Designing a minibinder against CorA

A tryptophan sits in a strand at our site on CorA, a divalent cation transporter from Thermosipho africanus. Nearby, a helix carries isoleucines, a tyrosine and charged side chains. All structures and binding outcomes here are computer predictions, with nothing measured.

Target sequence: MLNIENCYDDNEYNQELITWINVVGIHKEEIIEKIGKYFNLHSLTLEDILNIYQRSELEEFEDYIFIVLKDLKFEENGNLIDVNQISIVIKGNYIITFSEKIQTSLIILLNI

Starting binder, 80 residues: GIMTLHYIRIRPDPDDPDSLIINQLELVIDEDEDGSTLTVRTRTLIYDEDTGDYEIIYAEEIIYDDDQPDERALNILLNQ

Backbone model:
Amino acid sequence: MLNIENCYDDNEYNQELITWINVVGIHKEEIIEKIGKYFNLHSLTLEDILNIYQRSELEEFEDYIFIVLKDLKFEENGNLIDVNQISIVIKGNYIITFSEKIQTSLIILLNI
Amino acid sequence: GIMTLHYIRIRPDPDDPDSLIINQLELVIDEDEDGSTLTVRTRTLIYDEDTGDYEIIYAEEIIYDDDQPDERALNILLNQ
């Protein structure tokens, strides 16, 4: 049995191209933990993803980068009205993002 | 509550390496006191070299009352 599909083995092509996984609604800790296990993320990274009061940070690990951003929304008078945490894991050809709320730019991309 | 998982992969078309195939998967887990649903949406965008436009192939499936919708969604996501 010659498997011509092995000539298109995703290991080489997929490692060269971007795969983006976006997780919205981080209240389901079991799902976040299973994703972390699949990608071999450190437990401290998972704790920071689940902690929506985590400060902004950038941490470099041997095989991935972890970034926490705070998206701040202000009224016209300058009062802070909303904070949305966005956690980002960059590992190999994967970009994995975690947030409680979907961003409008992601809705446009996913809907075309 | 609602949890949404999105997956987007961009790769060269194996039949035409100057063209791109964009695979999109959306998994929506909707659980409340009355039950659960898992909606699976797939979209494949194929760049058409002759017109410069994208061709879109779309599919949707809704799975009702799954006793482990989280596990099913993750299995679909991680087996892409």

The binder's first strand pairs with the target strand containing W20, while its helix lies against the target's helix. Each candidate is compared with the parent sequence, the best design so far. Residues belong to the binder unless marked as the target's.

Problem: Does D70→A, in the binder's helix, enhance binding?

Solution: Yes, predicted binding improves. Alanine gives up a salt bridge to target K28 but still touches target I31, and R9 gains a hydrogen bond to target T19. Perhaps a charge is awkward beside that greasy isoleucine. A70 enters the parent sequence.

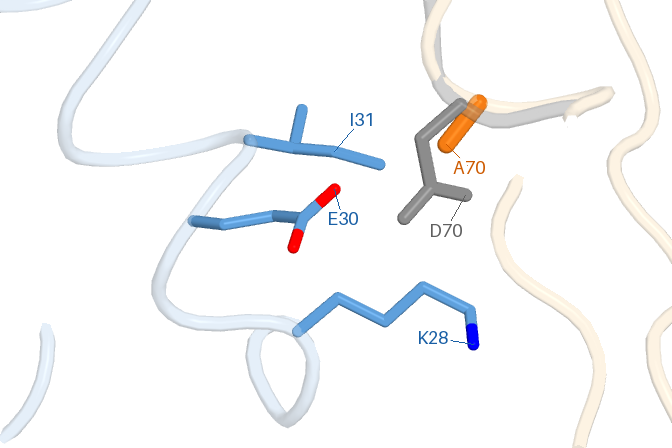
D70→A beside target K28, E30 and I31, with the old side chain gray, the new one orange and the target's residues blue. The close-ups each come from a single predicted structure, whose polar contacts are dashed; the text follows the consensus of the predictions, so the two can differ.

Problem: Suppose we could order A70→L. Does it bind better or worse than the parent sequence?

Solution: Worse; predicted binding drops. Leucine reaches target E30 as well as I31, and L5 gains target I31, but Y7 loses target I21 and L74 loses target I35. The extra bulk may unseat its neighbors. We keep alanine.

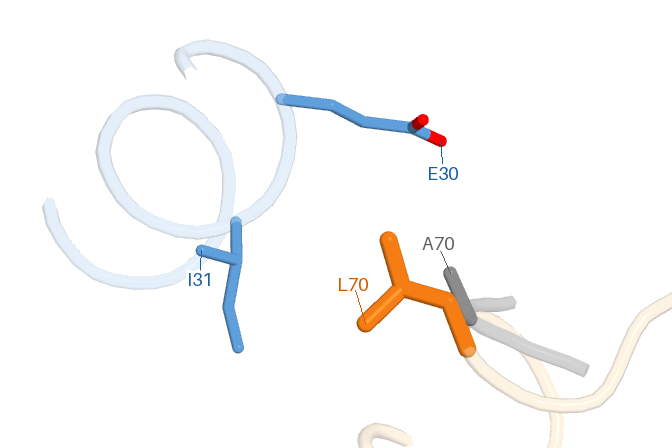
A70→L with target E30 and I31.

Problem: Assess whether L77→Y, farther along the helix, damages binding.

Solution: It does; modelled binding suffers badly. Tyrosine still meets target I21, but L74 loses target I35 and R9 its hydrogen bond. The ring is probably too large here, and leucine stays.

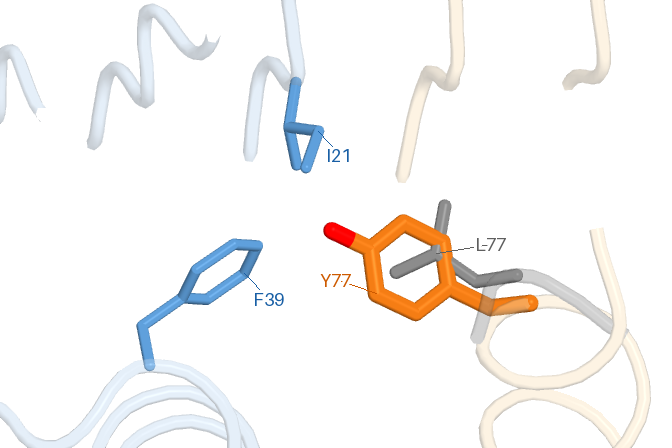
L77→Y with target I21 and F39.

Problem: Quickly, does L78→G make the binder bind better?

Solution: No, it is predicted to bind worse. Leucine rests against target Y38, whereas glycine has no side chain to offer and tends to loosen helices. I8 also loses target L110. We keep L78.

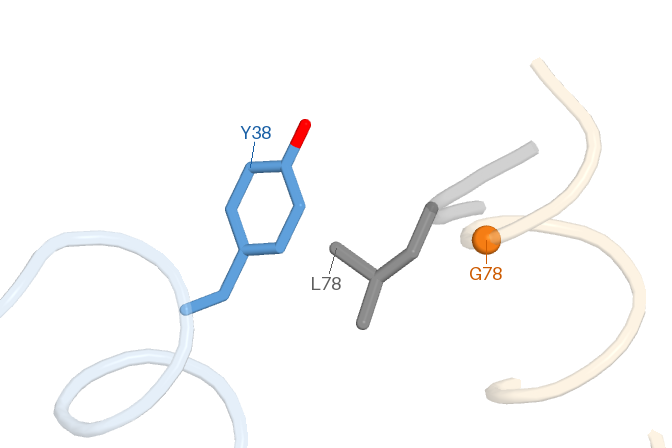
L78→G with target Y38.

Problem: Do T4→S and L5→K in the first strand, with R41→W in the third, enhance binding?

Solution: No, they greatly reduce predicted binding, and the binder sits differently altogether. T4's backbone hydrogen bond to target V24 and L5's contact with target V23 give way to glancing touches around target L17. Position 41 has no lasting contact either way. A lysine facing valine is a plausible culprit, but we cannot separate the substitutions, and none is kept.

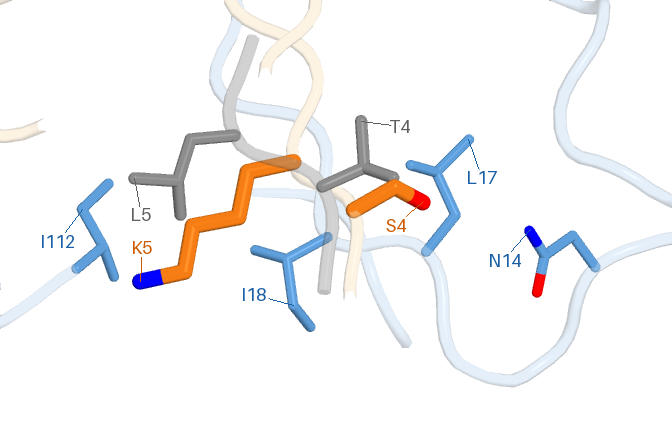
L5→K and T4→S, with the old binder laid onto the new pose, near target N14, L17, I18 and I112.

Problem: Would a candidate with I2→S, H6→L and R43→Y bind better or worse?

Solution: Much worse, by prediction. In the first strand, L6 retains backbone pairing with target N22 but loses histidine's side-chain hydrogen bond to it, along with contact to target L110. Position 2 only grazes the target, and third-strand position 43 loses a faint touch on target I112. R9's hydrogen bond and L74's contact with target I35 also go. Blame remains unassigned, and the parent sequence stands.

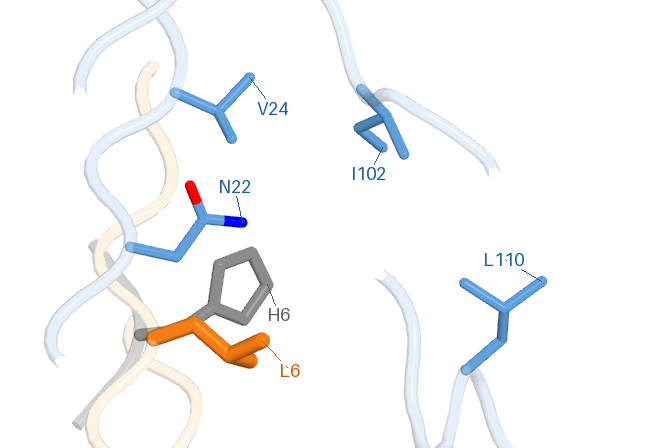
H6→L with target N22, V24, I102 and L110.

Problem: Assess whether H6→E damages binding.

Solution: It doesn't; computed binding improves. Glutamate preserves both backbone and side-chain hydrogen bonding with target N22, while shedding histidine's packing against target N22 and L110. A carboxylate is a good acceptor for asparagine's amide, though the contacts alone don't explain the gain. E6 is carried forward.

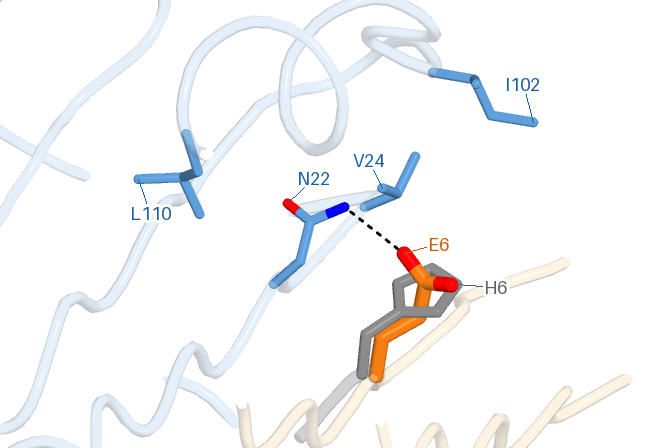
H6→E with target N22, V24, I102 and L110.

Problem: Does M3→A, early in the first strand, help?

Solution: No, predicted binding falls. Methionine spans target G25, K28 and I31, while alanine reaches only the lysine. A70 loses target I31 too, suggesting that methionine's length holds this corner together. It stays.

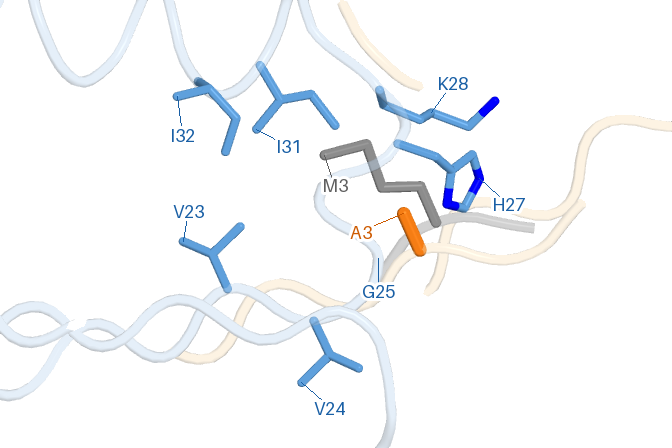
M3→A with target V23, V24, G25, H27, K28, I31 and I32.

Problem: Do V28→I, E49→I and A70→T together enhance binding?

Solution: No, they reduce modelled binding. Positions 28, in the second strand, and 49, in a loop, make no lasting target contact. T70 still touches target I31, but L74 loses target I35. Branched threonine may suit the helix poorly, although this candidate doesn't isolate it. We discard all three.

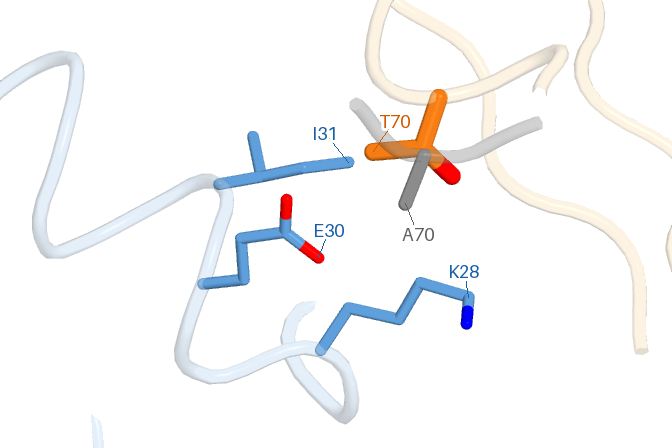
A70→T with target K28, E30 and I31.

Problem: If we order I2→T, should we expect better or worse binding?

Solution: Neither; the prediction is about the same. Both side chains merely brush target V24 and H27, so little seems to depend on this strand position. The parent sequence keeps isoleucine.

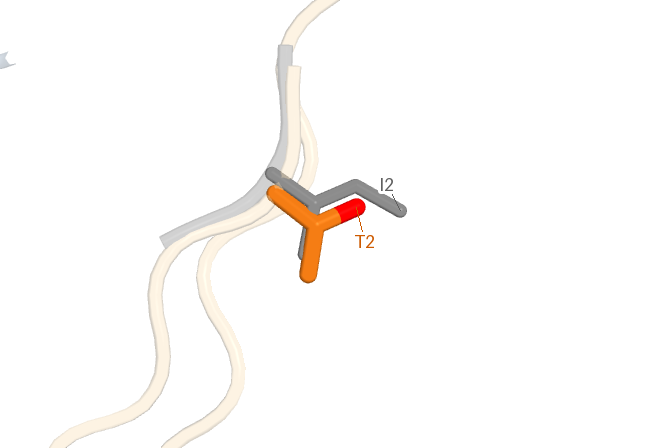
I2→T, with no target residue close enough to be drawn.

Problem: Assess whether G1→S, I29→V and D50→N damage binding.

Solution: They don't; predicted binding improves. The chain's first residue stops brushing target H27, second-strand position 29 stops brushing target K28 and I31, and loop position 50 remains out of contact. Meanwhile A70 gains target K28, M3 loses target G25, and E71 approaches the like-charged target E30. These shifts offer no clear explanation, and all three substitutions enter the parent sequence together.

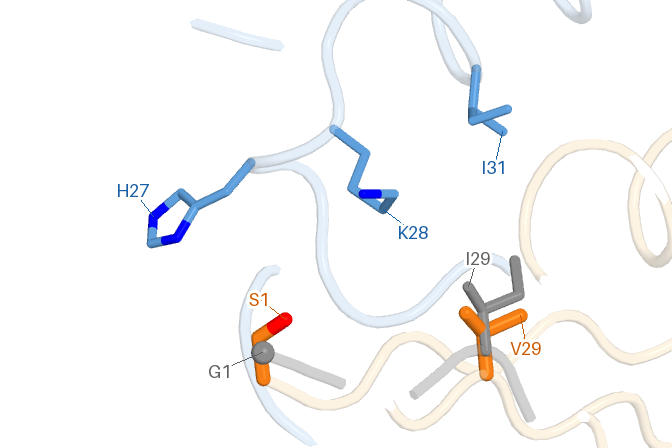
I29→V and G1→S with target H27, K28 and I31.

Problem: Briefly, does E6→L improve binding?

Solution: No, it is predicted to bind far worse, and the binder shifts. Leucine nestles against target N22 and L110 and keeps the backbone pairing, but its side chain cannot hydrogen bond. Histidine and glutamate both can, so we infer that target N22 wants a polar partner. E6 stays.

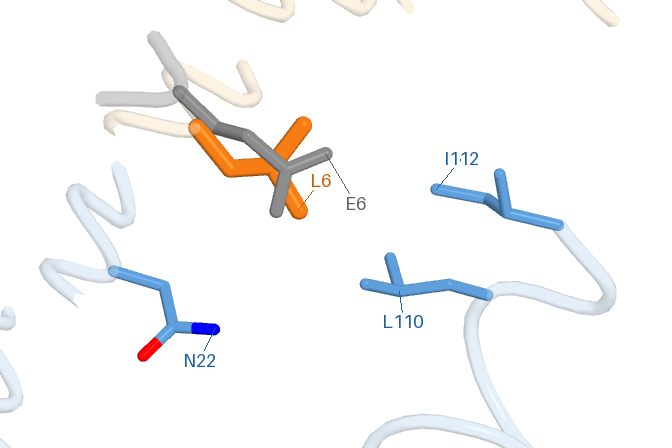
E6→L with target N22, L110 and I112.

Problem: Does Y7→T, the next position along, enhance binding?

Solution: No, it reduces computed binding. Tyrosine covers target T19 and I21, but threonine reaches only the isoleucine. I8 regains target L110, apparently too little to replace the ring's broad surface. We retain Y7.

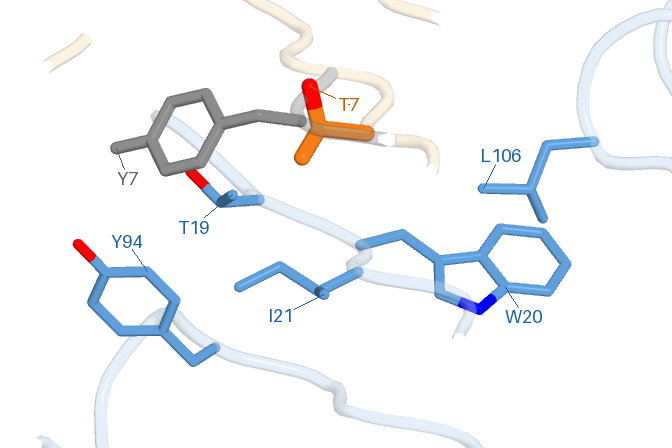
Y7→T with target T19, W20, I21, Y94 and L106.

Problem: Is A70→D, in the current parent sequence, better or worse?

Solution: Worse; expected binding drops. Aspartate keeps contact with target K28 and I31 and restores the salt bridge, while Y47 gains target I112. However, the carboxylate lies near target E30, and repulsion may offset the bridge. Given leucine's result too, a small neutral residue seems to fit best. Alanine stays.

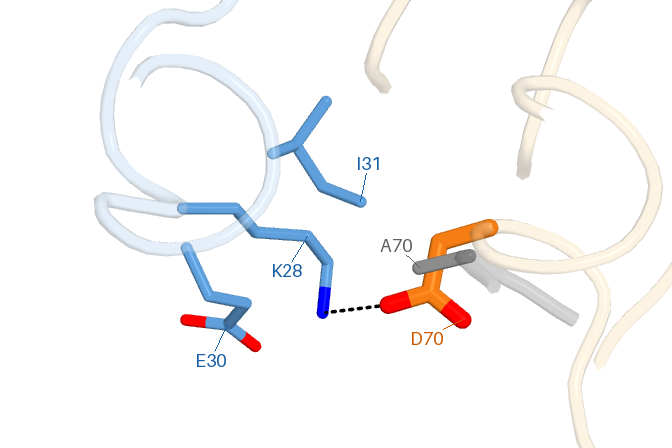
A70→D with target K28, E30 and I31.

Problem: Assess whether R11→L in the first strand, with L74→M and L77→V in the helix, damages binding.

Solution: It does; predicted binding suffers greatly. Yet each keeps its target partners: L17 for position 11, I31, K34 and I35 for position 74, and I21 for position 77. N75 and L78 even gain target K34, though M3 loses target K28. The contacts explain neither the size of the loss nor which substitution causes it. None is kept.

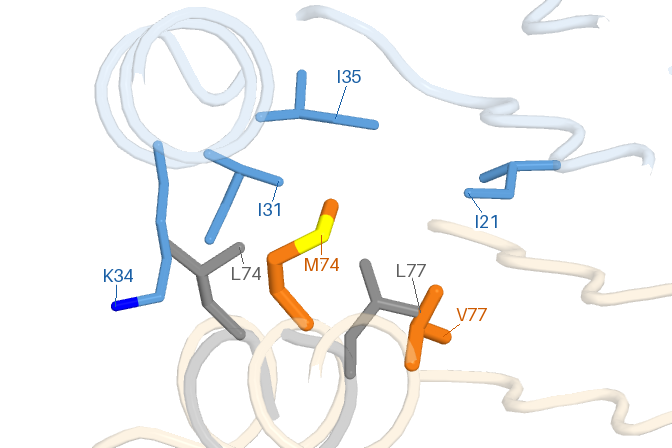
L74→M and L77→V with target I21, I31, K34 and I35.

Problem: What about M3→A in this newer parent sequence: does binding go up?

Solution: No, modelled binding goes down again. Alanine cannot reach target I31, and A70 loses target K28. A new hydrogen bond from S1 to that lysine apparently fails to compensate, so methionine remains.

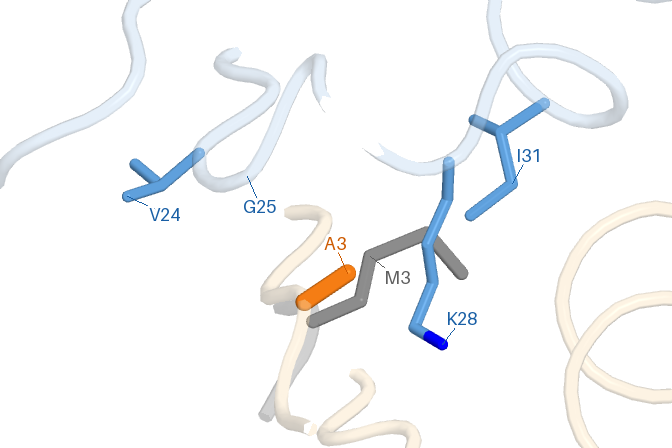
M3→A with target V24, G25, K28 and I31.

Problem: Does E31→M, in the second strand, enhance binding?

Solution: No, it sharply reduces predicted binding. Glutamate forms a salt bridge with target K28, which neutral methionine only skims, and A70 loses both target K28 and I31. The charge pair probably anchors this end of the helix. We keep E31.

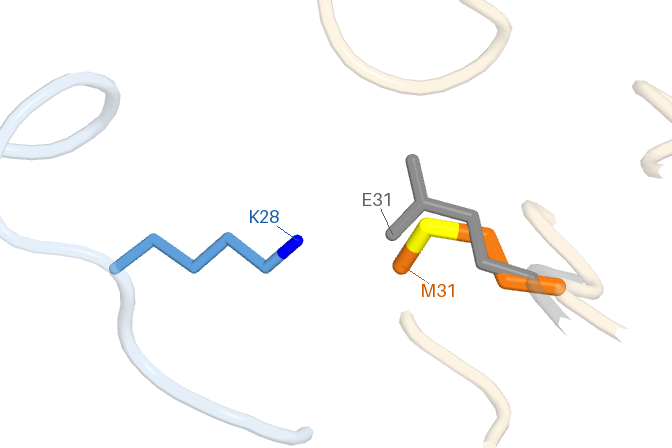
E31→M with target K28.

The best design overall carries G1→S, H6→E, I29→V, D50→N and D70→A. Its predicted binding is far better than the starting binder's, and its interface is modelled with confidence.

Final sequence: SIMTLEYIRIRPDPDDPDSLIINQLELVVDEDEDGSTLTVRTRTLIYDENTGDYEIIYAEEIIYDDDQPAERALNILLNQ

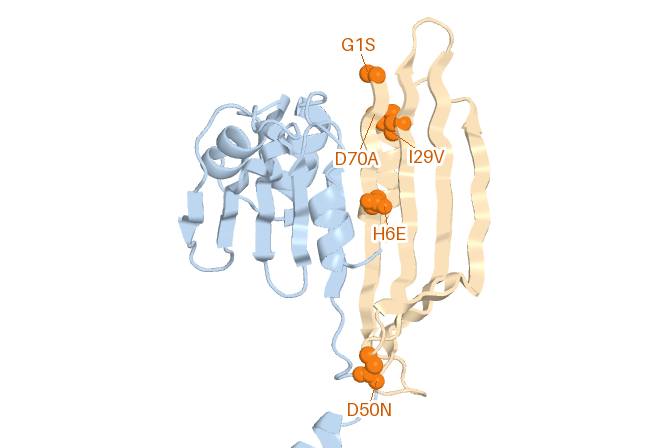
The final complex, with the target pale blue, the binder pale orange and side chains that differ from the start as orange spheres.

What does this target want? The predictions favor a strand whose positions 4, 6, 8 and 10 pair with the backbone of target V24, N22, W20 and I18. Along it, they favor long, greasy methionine at 3, hydrogen-bonding glutamate at 6 and broad tyrosine at 7. Target K28 is best answered by glutamate at 31, leaving position 70 small and neutral. Leucines at 74, 77 and 78 cover the target's isoleucines and Y38, though 74 is never varied alone.

The predictions argue against leucine at 6, bulk or negative charge at 70, tyrosine at 77, methionine at 31 and trimming positions 3, 7 or 78. An added contact or salt bridge is no guarantee of better predicted binding, so always ask what happens to its neighbors.